User: The target is the archaeal large ribosomal subunit protein eL18: MTKRTGPTNESTKQIIVSLYHASEKNKVKLWRDIAERLQKSSRIIPSVNLSKIEKYAKNETETIIIPGKLLGDGLITKKITVSSLKASKAAIKKLTACGGKYITLEELIKTNPKGKTTRIMA

The starting binder is this nanobody: QVQLQESGGGLVQPGGSLRLSCAASGSIDIGYYVGWYRQAPGKQREPVAISYVGDEIKYAEPVKGRFTISRDNAQNKVYLQMNSLKPEDTAVYYCWLKQLPSRRESWGQGTQVTVSS

Computed backbone of the complex, before any changes:
């Protein structure tokens, strides 16, 4: 099958399957939504810089989920938990330096299986 | 759609052992739950052992400690090792899989297991 345009990285495929499983197990549509966004046939994975999180985060209690890559451009002063498929080292460093937290999608599923108090940002 | 074929059923005395095998017609590597269900006469089909994605396995309470599910993704096979068999285990055993994200299910034709002295 030569028309498959979804992710080709084996670890990314496993994360997508884990998200679908989490959706089935916990009866939470959030995980399926994230999986579908990561699986898009266009292969365009969103990138979100810290500046967008700083600008649009409504509070410090929500976990921001990026169905793509977290990038480190811009200022971050809010203490926010961010989860994503990928993150630059600079983004993680800046986020944690201001008291925020970065967790992987796998860690998020494990610690917050019902997806409470989360918001997708793309 | 993946097709499933069971083998290994038969007649066995109480306390005995059987190993059921299920051959899948395609890959069962990533994205498949696989498992075994059984149906005793006059009863509804019930789950026995399910291997979810990763290392997550769930057993029905009456078979815990006696039955072991395993899979060989390289050969597209699913196994059920049944030890310390009891007459209550008598049933038709069905191989089952469920594909994600489609949720498409496939069932085998079933294999009879009879535990009787």
């Amino acid at each position: 099958m030569t028309k498959r345009t979804g992710p080709t990285n084996e670890s990314t495929k496993q994360i997508i399957v884990s998200l679908y499983h989490a959706s089935e197990k916990n009866k939470v549509k959030l995980w399926r939504d994230i999986a579908e966004r990561l699986q898009k046939s266009s292969r365009i994975i969103p990138s979100v810089n810290l500046s967008k999180i700083e600008k649009y985060a409504k509070n410090e209690t929500e976990t921001i989920i990026i169905p793509g890559k977290l990038l480190g451009d811009g200022l971050i002063t809010k203490k926010i938990t961010v989860s994503s498929l990928k993150a630059s080292k600079a983004a993680i460093k800046k986020l944690t330096a201001c008291g925020g937290k970065y967790i992987t999608l796998e860690e998020l599923i494990k610690t917050n299986p019902k997806g409470k108090t989360t918001r997708i940002m793309a | 759609q993946v097709q499933l074929q069971e083998s290994g059923g038969g007649l066995v005395q109480p306390g005995g052992s059987l190993r059921l095998s299920c051959a899948a017609s395609g890959s069962i590597d990533i994205g498949y739950y696989v498992g075994w269900y059984r149906q005793a006469p006059g009863k509804q089909r019930e789950p026995v052992a399910i291997s979810y994605v990763g290392d997550e396995i769930k057993y029905a309470e009456p078979v815990k400690g006696r039955f072991t599910i395993s899979r060989d993704n390289a050969q597209n096979k699913v196994y059920l090792q049944m030890n310390s068999l009891k007459p209550e285990d008598t049933a038709v055993y069905y191989c089952w899989l469920k594909q994600l994200p489609s949720r498409r299910e496939s069932w085998g034709q079933g294999t009879q297991v009879t535990v009787s002295s």

Expert: Every structure and binding outcome here is a computed prediction, not a measurement.

User: The first step is K98→Y in the binder's CDR3, numbering sequentially along each chain. Is predicted binding up, down or flat?

Expert: Down. Binder K98 forms a salt bridge with target E24, and with tyrosine there the binder has no reliable pose. Losing the charge pair probably costs more than this interface can spare. The starting design remains the running best.

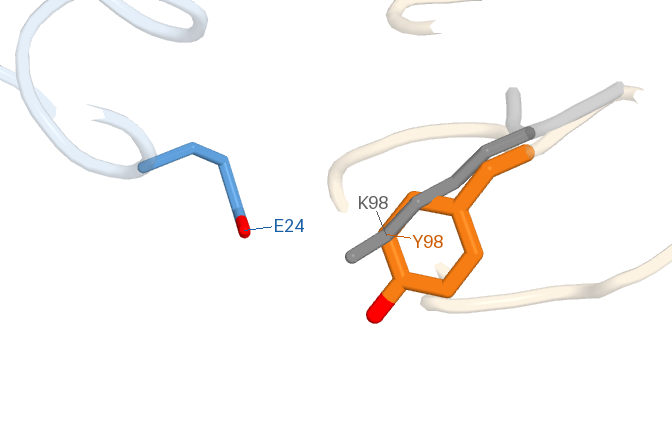
K98→Y is laid onto the earlier pose near target E24, with the old side chain gray, the new one orange and the target's residues blue. In every panel, a dashed line is a polar contact in that particular model; the text follows the consensus of the predictions, so the two can differ.

User: Does G31→F, in CDR1, impair binding to the target?

Expert: No, it improves predicted binding. Glycine only grazes target V17, whereas phenylalanine rests against target I16, V17 and Y20. The ring appears to cover a hydrophobic patch of helix that glycine leaves bare, outweighing the contact lost between binder L100 and target H21. The edit joins the running best.

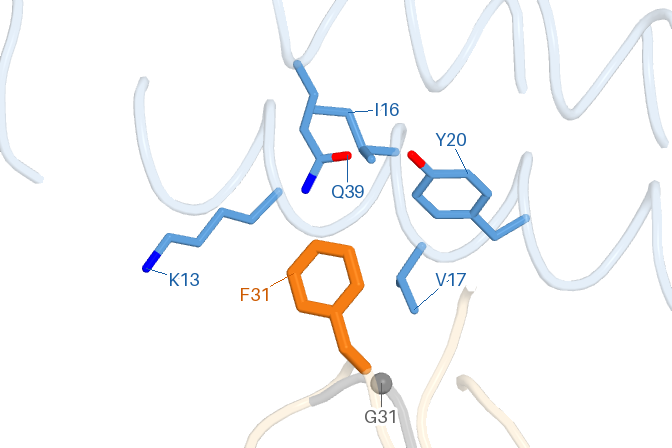
G31→F is shown with target K13, I16, V17, Y20 and Q39.

User: Is V53→T, in CDR2, deleterious to binding?

Expert: No, it is predicted to be about neutral. Valine touches target V17 and H21, and threonine keeps only the V17 contact. Their similar size and branched shape may explain why the swap is tolerated. The running best keeps valine.

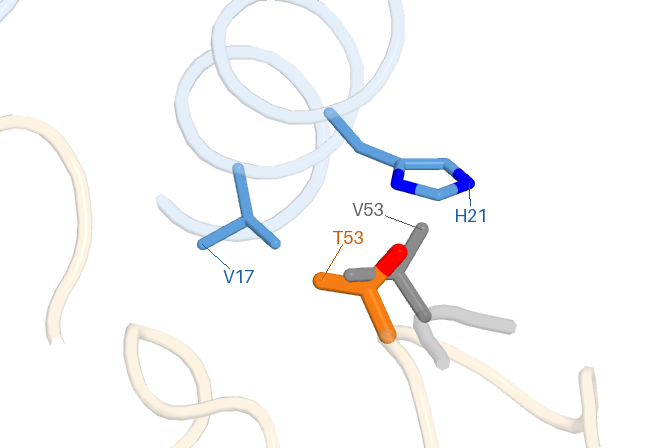
V53→T is shown with target V17 and H21.

User: Does Y52→K, also in CDR2, make this a weaker binder?

Expert: Yes, far weaker in the prediction. Binder Y52 lies against target H21, and the lysine variant cannot be placed with confidence. A flexible, charged chain is probably a poor substitute for a flat ring against histidine. Tyrosine stays.

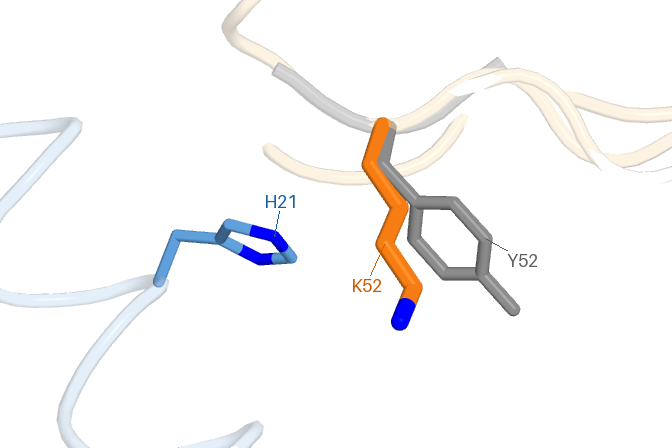
Y52→K is laid onto the earlier pose beside target H21.

User: After E56→Q in CDR2, is binding up, down or flat?

Expert: Predicted binding is sharply down. Binder E56 makes a hydrogen bond to target H21 and a salt bridge with target K25, while glutamine yields no dependable pose. Since glutamine has nearly the same shape, the negative charge seems to be what matters. The edit is dropped.

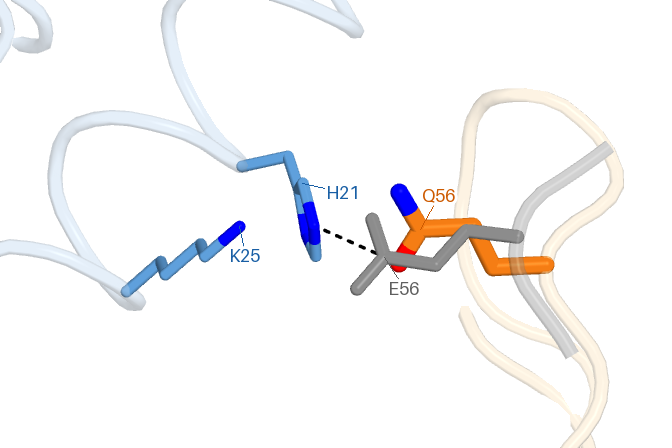
E56→Q is shown with target H21 and K25.

User: Does Y52→I impair the nanobody's binding?

Expert: Yes, modelled binding is severely impaired. Tyrosine's contact with target H21 gives way to an uncertain pose. Isoleucine is hydrophobic but short and branched, which suggests that being nonpolar is not enough to replace the ring. The running best is unchanged.

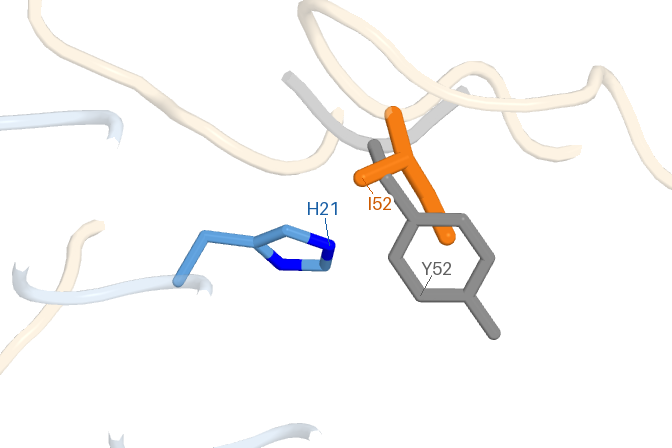
Y52→I is shown with target H21.

User: The next step is K98→Y on the binder that now carries F31. Is it deleterious?

Expert: No, here it is predicted to be advantageous. Tyrosine replaces the salt bridge to target E24 with a hydrogen bond and also leans against that glutamate. Only G31→F separates this step from the first, so the effect depends on that edit. Perhaps F31 anchors the binder well enough for a rigid, neutral side chain to pay off. The running best now carries G31→F/K98→Y.

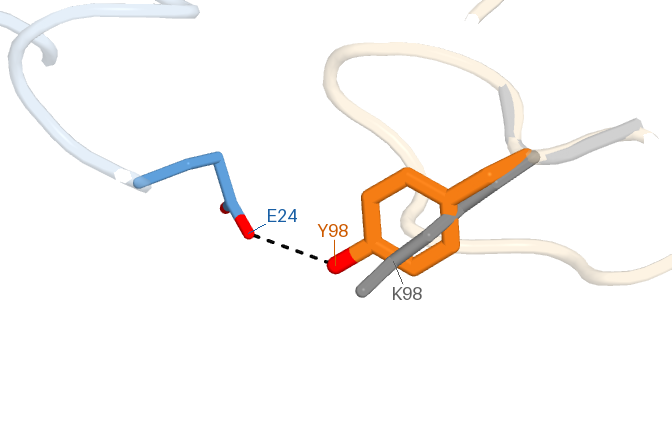
K98→Y is shown with target E24.

User: Does V53→R make the nanobody a weaker binder?

Expert: Yes, it is expected to be much weaker. Valine fits against target V17 and H21, but arginine leaves the binder without a convincing placement. Given that threonine is tolerated, this spot probably needs a compact side chain, and a positive charge near target K13 may add to the trouble. Valine stays.

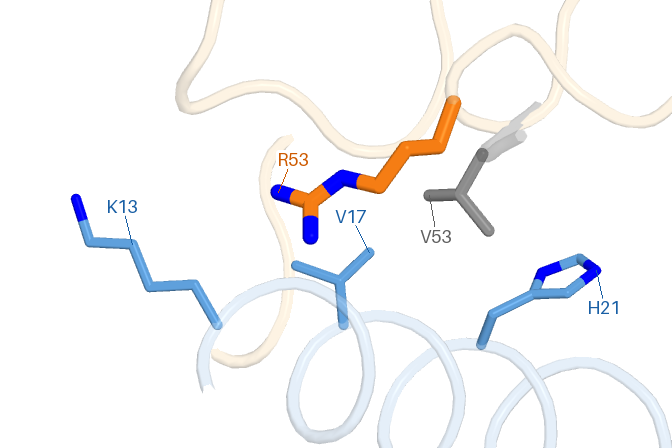
V53→R is laid onto the earlier pose with target K13, V17 and H21.

User: Up, down or flat: binding after E105→K in CDR3?

Expert: Roughly flat, as computed. Neither side chain holds a lasting contact with the target, which may be why reversing the charge matters little. Elsewhere, binder I30 trades target Q14 for Y20, binder F31 loses target I16, and binder R103 stops packing against target E24. The running best keeps E105.

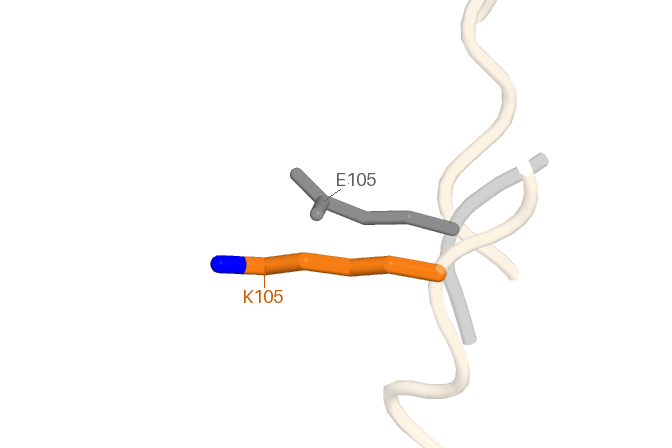
E105→K is shown with no target residue near enough to draw.

User: Does Y98→W impair this binder's hold on the target?

Expert: Yes, predicted binding is badly impaired. Tyrosine hydrogen-bonds to target E24 and rests against it, whereas tryptophan hardly meets it. Binder I30 and F31 also lose target Q14 and I16, respectively. The bulkier ring probably cannot put its donor where tyrosine's hydroxyl sits. The edit is discarded.

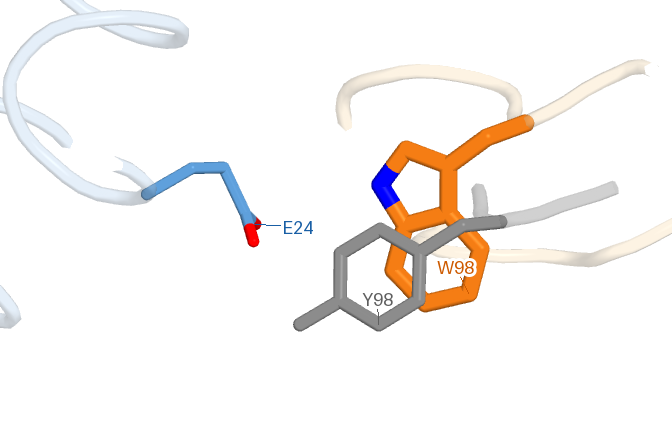
Y98→W is shown with target E24.

User: Is Y98→Q, at the same position, deleterious?

Expert: Yes, strongly deleterious in the prediction. Glutamine keeps no stable target contact, so tyrosine's hydrogen bond and packing with target E24 are gone, and binder L100 loses touch with that glutamate too. Glutamine can donate hydrogen bonds but probably lacks the reach of tyrosine or lysine. Y98 stays.

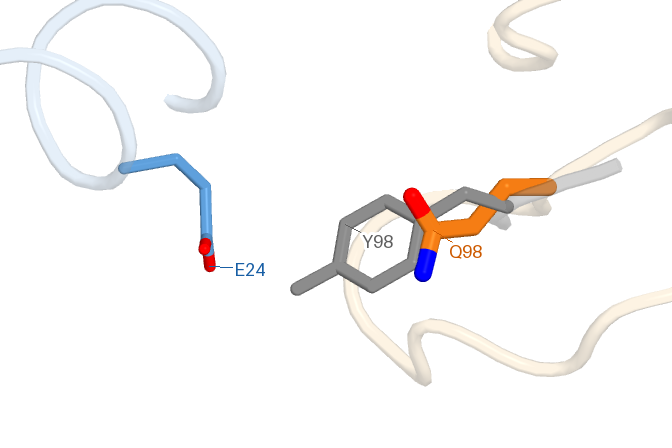
Y98→Q is shown with target E24.

User: Does F31→L, in CDR1, make this a weaker binder?

Expert: Yes, it is modelled as far weaker. Phenylalanine spans target I16, V17 and Y20, while leucine reaches only V17. The patch seems to need the breadth of a ring, which neither leucine nor glycine offers. The running best retains F31.

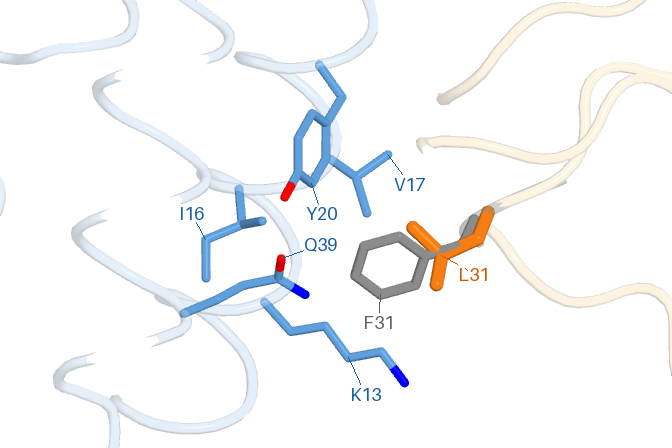
F31→L is shown with target K13, I16, V17, Y20 and Q39.

User: With Y52→L in the binder, does binding go up, go down or stay flat?

Expert: It is predicted to go far down. Tyrosine's contact with target H21 disappears, leucine finds no consistent partner, and the binder shifts on the target. Together with lysine and isoleucine, this points to a need for tyrosine's ring, though no step separates the ring from its hydroxyl. The edit is not kept.

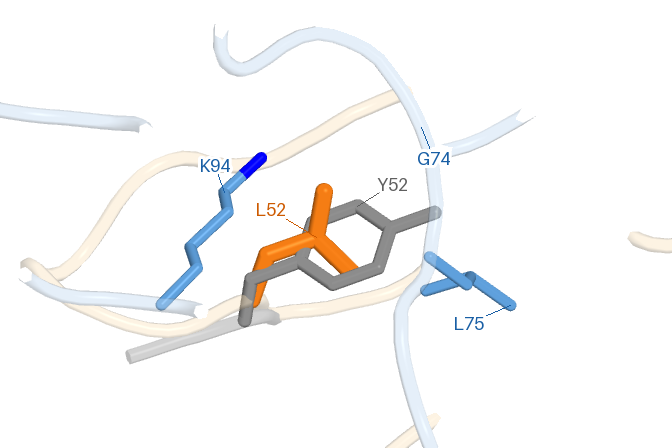
Y52→L is shown with the old binder laid onto the new pose, near target G74, L75 and K94.

User: Does E56→N, in CDR2, impair binding?

Expert: Yes, computed binding is greatly impaired. Asparagine preserves the hydrogen bond to target H21 but loses the salt bridge with target K25. As with glutamine, the likely lesson is that a neutral amide cannot stand in for the carboxylate. E56 stays.

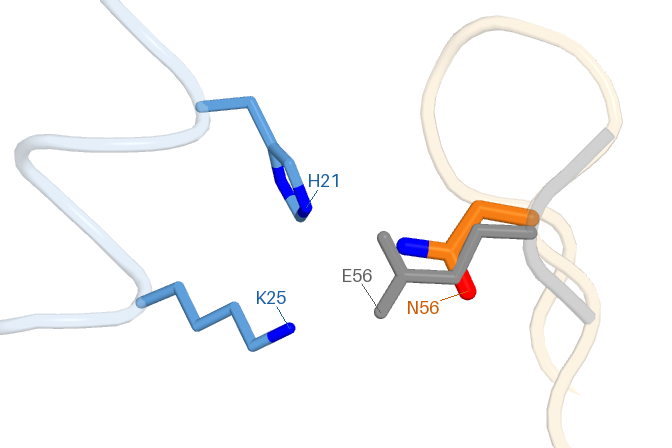
E56→N is shown with target H21 and K25.

User: Is Y33→F, in CDR1, deleterious to binding?

Expert: Yes, it is predicted to be highly deleterious. Binder Y33 both touches target H21 and hydrogen-bonds to it, and phenylalanine gives no trustworthy pose. Only the hydroxyl is removed, so that hydrogen bond looks central to the interface. The running best keeps Y33.

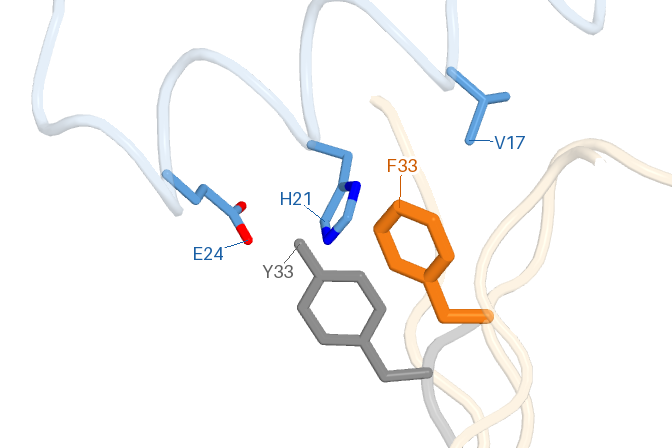
Y33→F is shown with target V17, H21 and E24.

User: Does Q99→N, in CDR3, make this a weaker binder?

Expert: No, a stronger one, according to the prediction. Neither glutamine nor asparagine steadily touches the target, but their neighbours change partners. Binder L100 gains a backbone hydrogen bond to target R32, binder R103 settles against that same arginine, and both stop packing against target E24. The shorter side chain may act indirectly by reshaping the loop. The edit enters the running best.

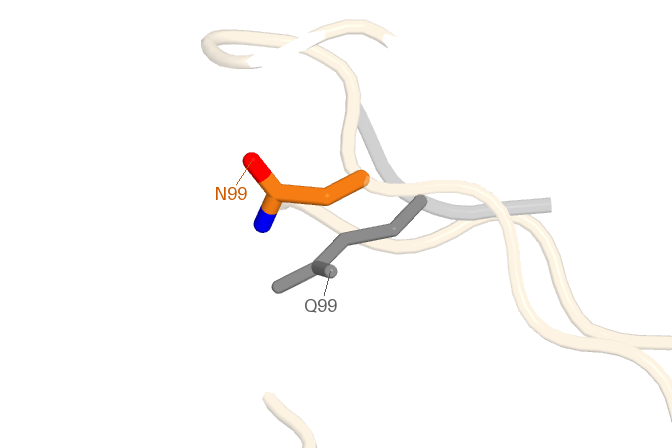
Q99→N is shown with no target residue near enough to draw.

User: Which design is best overall?

Expert: The binder with G31→F/K98→Y/Q99→N, which has a confidently modelled interface and is predicted to bind far better than the start: QVQLQESGGGLVQPGGSLRLSCAASGSIDIFYYVGWYRQAPGKQREPVAISYVGDEIKYAEPVKGRFTISRDNAQNKVYLQMNSLKPEDTAVYYCWLYNLPSRRESWGQGTQVTVSS

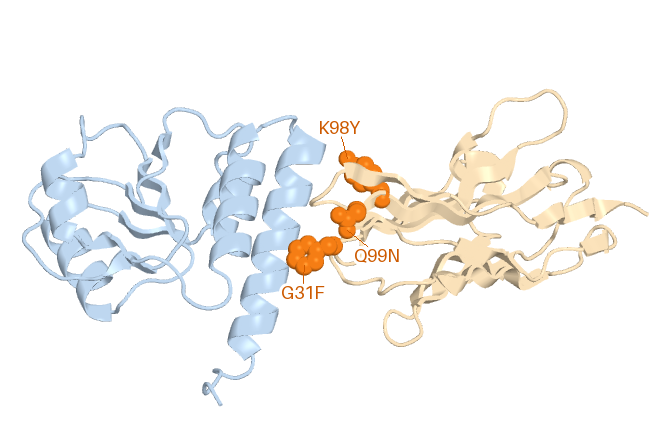
The whole final complex shows the target in pale blue and the binder in pale orange, with the side chains of G31→F/K98→Y/Q99→N as orange spheres.

User: What does this target want from a binder?

Expert: The predictions favor hydrophobic cover on the target helix around V17. Binder F31 supplies a broad ring across target I16, V17 and Y20, with binder I30 alongside on target K13, Q14 and V17. Binder position 53 suits a compact residue such as valine or threonine.

Around target H21, they favor the binder's Y33 with its hydroxyl, Y52 for packing and E56 for a charged hydrogen bond. That glutamate's salt bridge to target K25 is absent from the final model, so its value may not rest on that pairing alone.

In CDR3, they favor tyrosine at 98 against target E24, provided binder F31 is present. They also favor asparagine at 99, with which binder L100 and P101 lie against target Y20 and make backbone hydrogen bonds to target R32.

On the binder, the predictions argue against leucine at 31, removing the hydroxyl at 33, nonaromatic residues at 52, arginine at 53, neutral amides at 56, and tryptophan or glutamine at 98.